# Side-chain replacements in a nanobody against a TetR family regulator

The target was a TetR family transcriptional regulator from Pseudomonadota. The site was a largely helical surface bearing acidic, aromatic and aliphatic side chains, and the binder was a 124-residue nanobody.

Target sequence: MARRAAPVLHRDNPDKEPLSGHVKVTPEDWLNVARDLLISEGVAGVKVLAISERLGVSRSSFYWYFKSRKHLLQALLDDWEARNTEPVLAHCRLPAENITWAVCNFFRCFVDPDLFDASLDFAVREWSRHDGSVRSRIDAADTQRLAAVTAMFAHHGYETYEAEARARILYFMQCGYHALEVREPMQARTARLEGYLLGFTGTEPDPVAVAAARSFAESRMPA

Starting nanobody: QVQLVESGGGLVQAGGSLRLSCAASGRTSSLFAIGWFRRAPGKEREFVATILRISEITFYTDSVKGRFTISRDHAKNTVSLQMNSLRPEDTAVYYCAAAKYFRGLFEPEGYPYWGQGTRVTVSA

Computed backbone of the complex, before any changes:
């Protein structure tokens, strides 16, 4: 039998009907629908019955994989960490000829939702306002991400306190784009790229790195 | 990038116990889960158990629930599989494996990193 198609997620097509037919539901399908509900309705909307109705299956198939709703929510937090923190750390560690290339490497993970899901990140931050253990996970993730960006600047010759300040400016600006849900055309965003890079680094941007970053970001635009 | 080394296999009588260990090294902070698969003679590899790196939530195949326990030893940076009440049908080569994502967590295809395997034989 062919492997089943992934369910259509609500945020991708809100009017689409639930998956049906010969498709066998997987544990990933449960997690994917949970993630969609977290983003669209918040943590209170992540209910086993609601997910099972979306998938067209009984609740019993859920309990083969997950002991409880709490178990699913913990797996969802782990999934969030894998999606949203490790790629930031990895991109900060990529080899870079100079600080312009390094900052451009950092930005690459944010233009690819398979590497960093901004909507999911925001949904977890909303959840954390009412759950201290989730708040601890968010705080730890921000600490790790900031430390990686700080190390990136330090590797390129910035003194300790300047590296920390520039890292915070860079990271908080990126979070601000996500929190404000800025939806400008990518051409408008890349038109500001030189100015942003000068502001973040305090040095004249390498024009080769700028051109490469602009080309990459514009190639990832939605049609 | 990630190396996995199993230990603890051997011969045991039915009803007995064994503890398998998996030492992980390399870029382990990028991992999502570490788990165990097994391959009985003439069969394909099958999922046994897995543990998530951060939350330490565990998942088990039905035939081992209540008999096997997967756990993490932070002091030794190892993942262990405690196998109690062993049966002859548990006889297999046991493989430690590591995954980067939840996708495919219950299938061999979801695990890009594998150990060499450790043999467990359960005699009647």
């Amino acid at each position: 039998m062919a492997r089943r198609a992934a369910p259509v997620l609500h945020r991708d097509n809100p009017d689409k009907e639930p998956l049906s037919g010969h498709v066998k539901v997987t544990p990933e399908d449960w997690l994917n629908v949970a993630r969609d509900l977290l983003i669209s309705e918040g943590v209170a909307g992540v209910k086993v019955l609601a997910i099972s109705e979306r998938l067209g299956v009984s609740r019993s198939s859920f309990y083969w994989y997950f002991k409880s709703r709490k178990h699913l929510l913990q797996a969802l937090l782990d999934d969030w960490e894998a999606r949203n923190t490790e790629p930031v750390l990895a991109h900060c560690r990529l080899p870079a000829e100079n600080i312009t290339w390094a900052v451009c490497n950092f930005f690459r993970c944010f233009v690819d939702p398979d590497l960093f899901d901004a909507s999911l990140d925001f949904a977890v931050r909303e959840w954390s306002r009412h759950d201290g253990s989730v708040r601890s996970r968010i705080d730890a993730a921000d600490t790790q991400r900031l430390a990686a960006v700080t190390a990136m600047f330090a590797h390129h010759g910035y003194e300790t306190y300047e590296a920390e300040a520039r890292a915070r400016i860079l990271y908080f600006m990126q979070c601000g784009y996500h929190a404000l849900e800025v939806r400008e055309p990518m051409q408008a965003r890349t038109a500001r790229l030189e100015g942003y890079l000068l502001g973040f680094t305090g040095t004249e941007p390498d024009p080769v790195a700028v051109a490469a970053a602009r080309s990459f970001a514009e190639s990832r635009m939605p049609a | 990038q990630v190396q996995l080394v199993e230990s603890g296999g051997g011969l045991v009588q039915a009803g007995g116990s064994l503890r398998l260990s998996c030492a992980a090294s390399g870029r382990t902070s990028s991992l999502f889960a570490i788990g165990w698969f097994r391959r009985a003679p003439g069969k394909e590899r099958e999922f046994v158990a897995t543990i998530l790196r951060i939350s330490e939530i565990t998942f088990y195949t039905d035939s081992v629930k209540g008999r096997f326990t997967i756990s993490r030893d932070h002091a030794k940076n190892t993942v262990s599989l405690q196998m109690n009440s062993l049966r002859p049908e548990d006889t297999a080569v046991y493989y430690c494996a590591a995954a980067k994502y939840f996708r495919g967590l219950f299938e061999p295809e979801g695990y890009p990193y594998w150990g060499q395997g450790t043999r467990v034989t359960v005699s009647a």

All structures and binding effects were computed, and none was measured. Numbering is sequential along each chain and follows no antibody scheme. Each variant was built on and compared with the best design so far, termed the reference.

## CDR1 and CDR2

The binder bearing Arg27Trp in CDR1 was predicted to engage the target far less tightly than the starting design. Arginine had lain near the like-charged target Arg93, but with tryptophan no reliable pose emerged. That contact did not explain the loss.

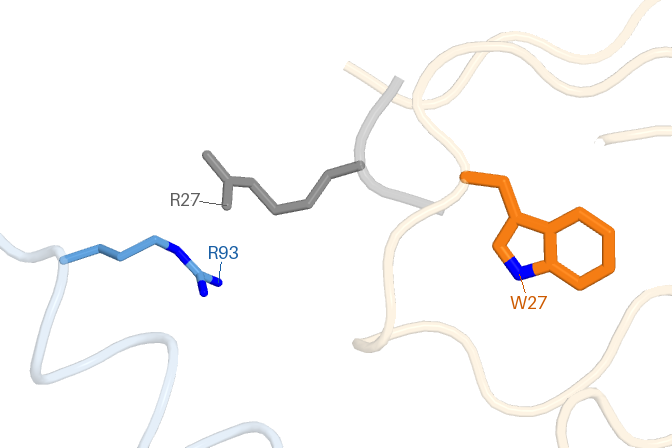
Arg27Trp near target Arg93, overlaid on the reference pose, with the old side chain gray, the new one orange and target residues blue. Each close-up shows one of several predicted models, with close polar atoms joined by dashes; some don't hold up in repeat predictions, and the text doesn't count them.

For Ile57Val in CDR2, the computed change in binding was a large increase, and this variant became the reference. Valine still rested against target His71 and Gln74, while binder Ser55 gained contact with Gln74. The smaller branched side chain may have let the loop settle closer.

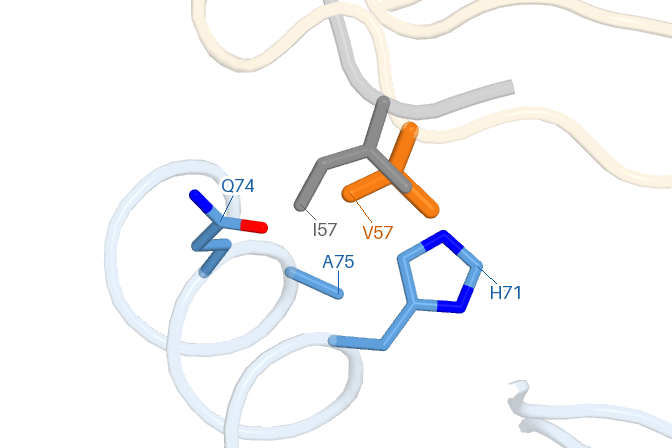
Ile57Val beside target His71, Gln74 and Ala75.

## CDR3 and the neighboring loops

Against the reference, the CDR3 variant Phe102His with Arg103Gln lost heavily on predicted affinity. Phe102 had covered target Pro27, Glu28 and Leu31, and Arg103 had met the same glutamate. In the altered pose, His102 lay against target Ala90 and Arg93, and Gln103 had no stable partner, suggesting that an anchor had been lost.

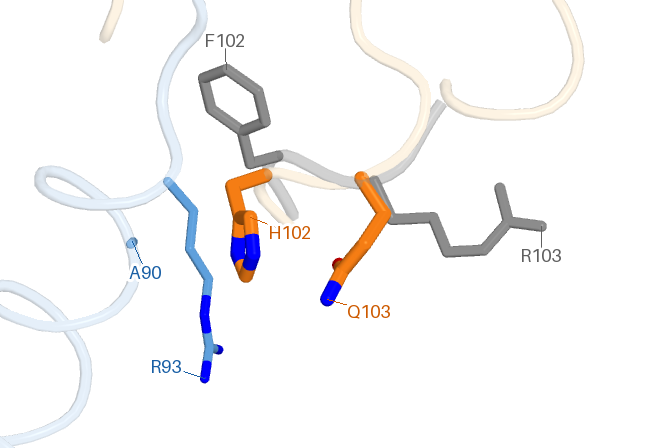
Phe102His and Arg103Gln with target Ala90 and Arg93, the old binder overlaid on the new pose.

The variant combining Ile54Met and Val57Thr in CDR2 with Tyr101Trp in CDR3 was expected to bind worse. Met54 retained target Glu81 and Arg137, Thr57 kept target His71 and hydrogen-bonded to Gln74, and position 101 had no lasting contact before or after. Binder Arg103 gained a salt bridge to target Glu28, but binder Ser55 lost its packing against target Gln74. No single replacement could be blamed.

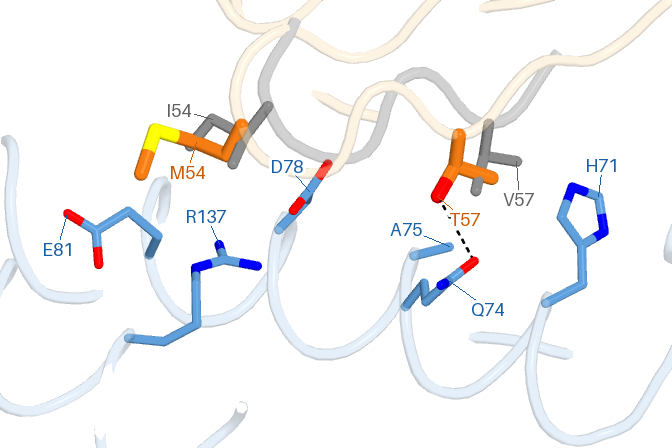
Val57Thr and Ile54Met among target His71, Gln74, Glu81 and Arg137.

Together, Phe32Leu, Ile54Leu and Phe106Leu, one in each CDR, seemed to enhance predicted affinity and were carried forward. Leu32 kept target Asp78 and Ala82 but gave up Asp79, which binder Phe102 now reached. Leu54 retained target Glu81 and Arg137, and Leu106 touched target Tyr65 as well as Pro27. The leucines may have fitted better while keeping the surface nonpolar, although their effects were not separated.

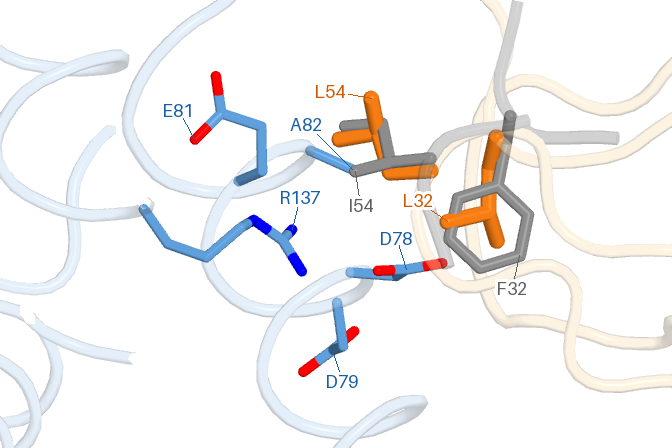
Phe32Leu and Ile54Leu with target Asp78, Asp79, Glu81, Ala82 and Arg137.

The binder bearing Arg103Lys alone was modelled as engaging less tightly than the new reference. Lysine preserved the positive charge and the contact with target Glu28, but binder Phe102 lost target Asp79. The cost may therefore have arisen through this neighbor.

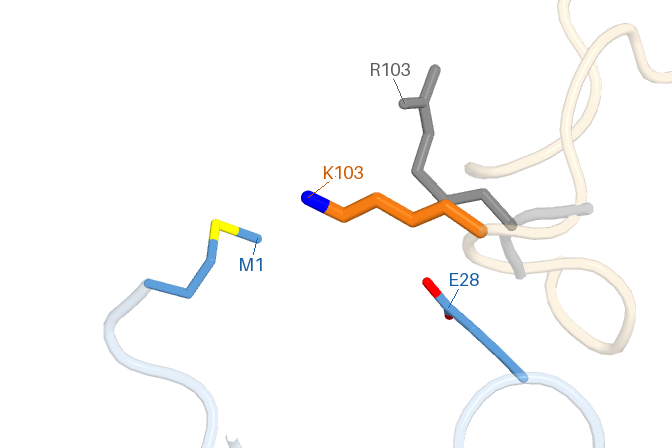
Arg103Lys with target Met1 and Glu28.

## CDR2 and its surroundings

For Val57Asn, the computed change in binding was a large decrease. Valine had leaned on target His71, whereas the asparagine variant could not be placed with confidence. A polar amide probably suited this contact poorly.

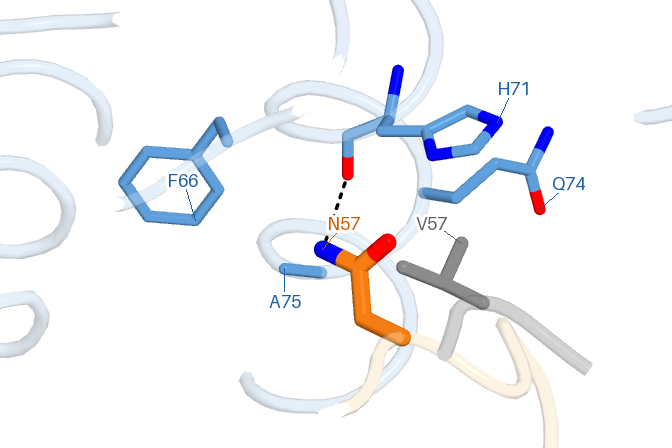
Val57Asn near target Phe66, His71, Gln74 and Ala75.

Against the reference, Val57Ser lost substantially on predicted affinity. Serine traded packing against target His71 for a hydrogen bond to target Gln74. Binder Thr58 gained a backbone hydrogen bond to His71, and binder Phe59 reached that histidine but left target Tyr65. The new polar bonds apparently could not replace the nonpolar fit of valine.

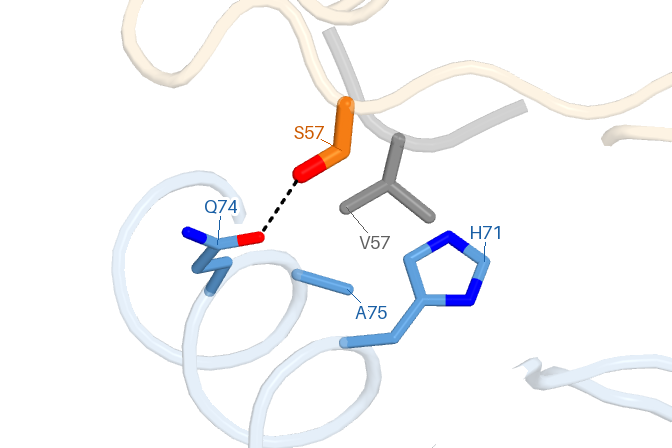
Val57Ser beside target His71, Gln74 and Ala75.

The Phe59Tyr variant was expected to bind far worse. Phenylalanine had nestled among target Pro27, Tyr65 and Phe66, and tyrosine gave no dependable pose. This nonpolar patch may have offered neither room nor a partner for the added hydroxyl.

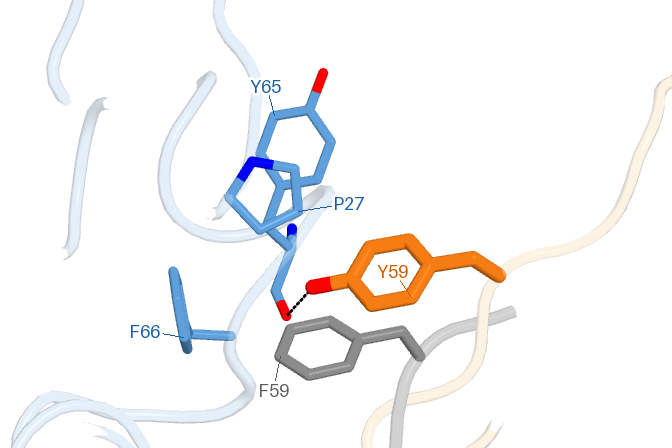
Phe59Tyr with target Pro27, Tyr65 and Phe66.

Leu52His and Ser55Val, combined with Lys100Met in CDR3, seemed to diminish predicted affinity sharply. Leu52 had lain against target Ala75 and Asp78, Ser55 had touched target Gln74 and hydrogen-bonded to Asp78 through backbone and side chain, and Lys100 had only grazed target Ala82. The variant had no well-defined pose. Disruption around target Asp78 was a plausible cause, since valine lacks a hydroxyl, but no replacement was tested alone.

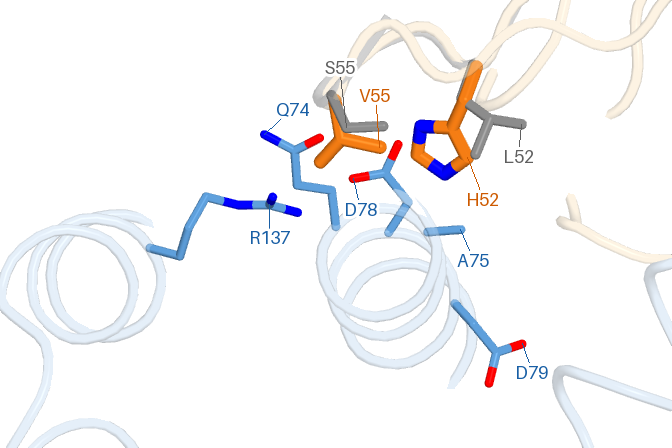
Ser55Val and Leu52His overlaid on the reference pose, near target Gln74, Ala75 and Asp78.

The binder bearing Leu52Thr and Arg103Lys was predicted to engage about as tightly as the reference, which was retained. Thr52 exchanged packing against target Ala75 and Asp78 for a hydrogen bond to Asp78, and Lys103 stayed on target Glu28. Binder Ser55 gained a hydrogen bond to target Arg137, and binder Val57 reached target Gln74 and Ala75. Because Arg103Lys alone had been unfavorable, threonine appeared to compensate.

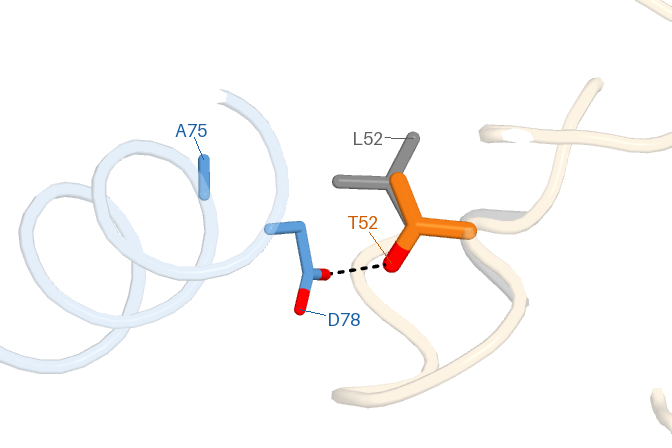
Leu52Thr beside target Ala75 and Asp78.

For Leu52Lys, the computed change in binding was a steep decrease. Leucine's contacts with target Ala75 and Asp78 gave way to an uncertain pose. Despite the nearby acid, a long charged side chain may have been hard to accommodate where leucine and threonine had fitted.

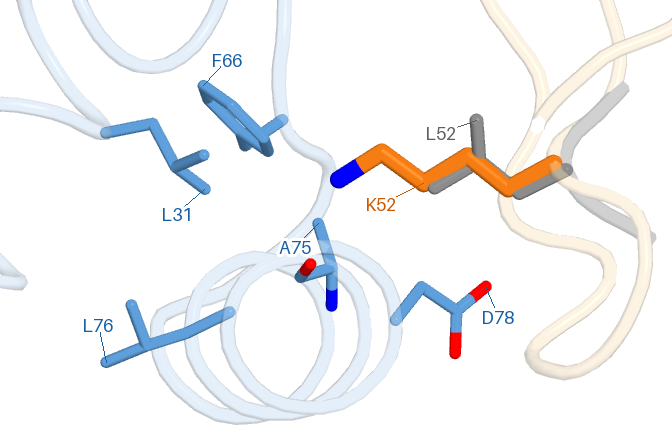
Leu52Lys overlaid on the reference pose, near target Leu31, Phe66, Ala75, Leu76 and Asp78.

## CDR3 and the other loop contacts

Against the reference, Phe102Arg lost by a wide margin on predicted affinity. The ring had spanned target Pro27, Glu28, Leu31 and Asp79, and arginine yielded no trustworthy pose. The position seemed to depend on nonpolar packing despite its acidic surroundings.

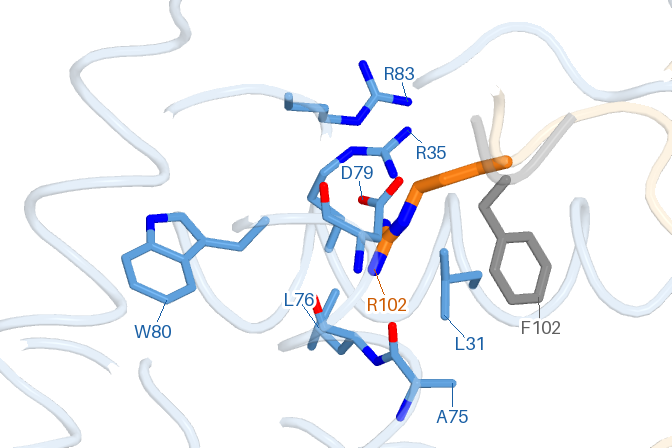
Phe102Arg overlaid on the reference pose, near target Leu31, Arg35, Ala75 and Asp79.

The variant pairing Thr58Glu in CDR2 with Arg103Lys was expected to bind far worse. Thr58 had brushed target Tyr65, whereas Glu58 had no stable partner, and in the shifted pose Lys103 left target Glu28 for a marginal contact with Glu86. Binder Ser30 lost target Glu86, binder Phe102 lost target Asp79, and binder Gly104 lost its backbone hydrogen bond to target Glu28. The loss exceeded that of Arg103Lys alone, perhaps because the acidic site repelled glutamate.

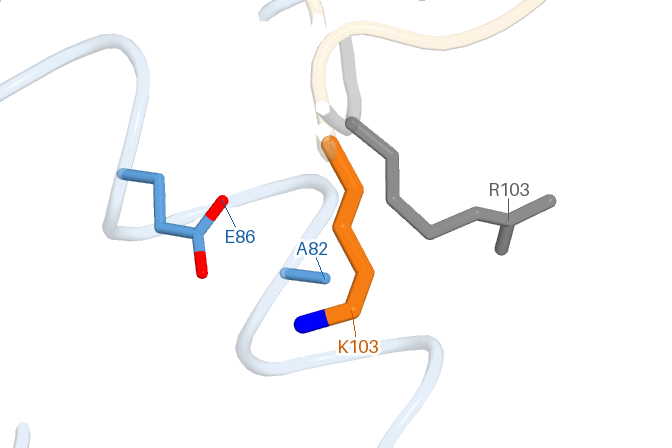
Arg103Lys with target Ala82 and Glu86, the old binder overlaid on the new pose.

Tyr101Ser with Arg103Lys seemed to enhance predicted affinity, and both entered the reference. Tyr101 had only skimmed target Ala82, Ser101 made no persistent contact, and Lys103 kept target Glu28. Binder Phe102 exchanged target Pro27 for Ala75. Since Arg103Lys alone had been unfavorable on the same background, the gain pointed to Tyr101Ser, which may have let the adjacent ring reseat.

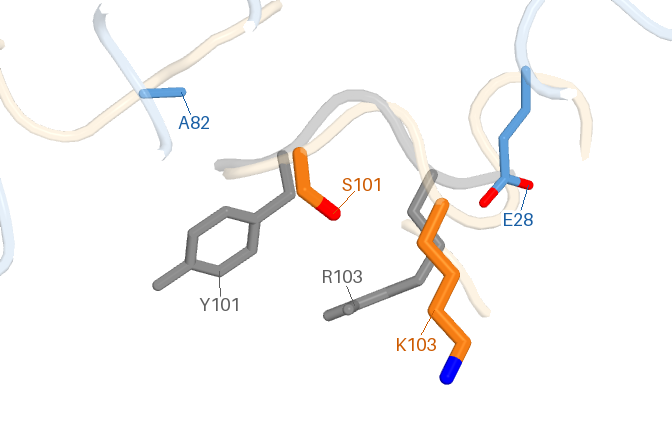
Arg103Lys and Tyr101Ser with target Glu28 and Ala82.

The binder bearing Arg27Gln, Lys100Gln and Phe102Lys was modelled as engaging far less tightly than this reference. Arg27 had rested against target Arg93, Lys100 had grazed target Ala82, and Phe102 had covered target Leu31, Ala75 and Asp79. No reliable pose remained. The result matched the other variants lacking Phe102, although the glutamines may have contributed.

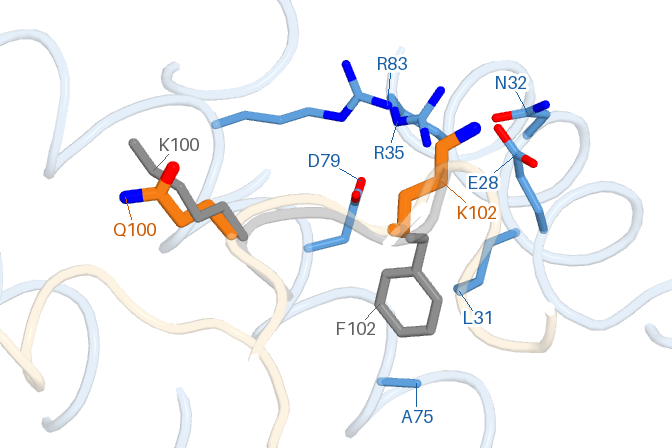
Phe102Lys and Lys100Gln overlaid on the reference pose, near target Glu28, Leu31, Ala75 and Asp79.

For Leu54Pro with Thr58Glu, both in CDR2, the computed change in binding was a large decrease. The binder adopted another pose, in which position 54 left target Glu81 and Arg137 for Asp112, Leu115 and a backbone hydrogen bond to Arg220. Position 58 lost its faint contact with target Tyr65. Proline may have distorted the loop, but Thr58Glu had also accompanied an earlier loss.

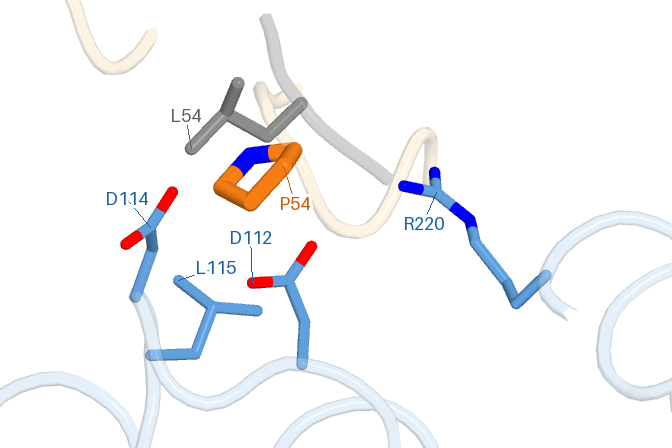
Leu54Pro with target Asp112, Asp114, Leu115 and Arg220, the old binder overlaid on the new pose.

## The whole interface

The best design carried Phe32Leu, Ile54Leu, Ile57Val, Tyr101Ser, Arg103Lys and Phe106Leu. It was predicted to bind far better than the starting nanobody, with a confidently modelled interface.

Final nanobody: QVQLVESGGGLVQAGGSLRLSCAASGRTSSLLAIGWFRRAPGKEREFVATILRLSEVTFYTDSVKGRFTISRDHAKNTVSLQMNSLRPEDTAVYYCAAAKSFKGLLEPEGYPYWGQGTRVTVSA

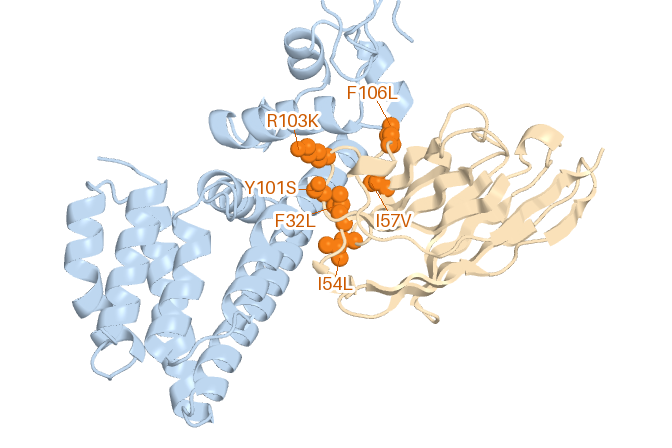
The final complex, with the target pale blue, the binder pale orange and side chains that differ from the start as orange spheres.

The predictions favored phenylalanine at binder position 59, against target Pro27, Tyr65 and Phe66, and at 102, against target Leu31, Ala75 and Asp79. Around these rings they favored a small nonpolar valine at 57 and, as a group, leucines at 32, 54 and 106. Target Asp78 was served by a hydrogen-bonding serine at binder position 55 and by leucine or threonine at 52. A small serine at 101 was favored alongside lysine at 103, which faced target Glu28.

The predictions disfavored polar side chains at binder position 57, tyrosine at 59, lysine at 52, tryptophan at 27 and polar or charged residues at 102. Variants containing glutamate at 58, with or without proline at 54, also fared poorly. Although the site was acidic, preserving nonpolar packing was favored over replacing it with positive charge.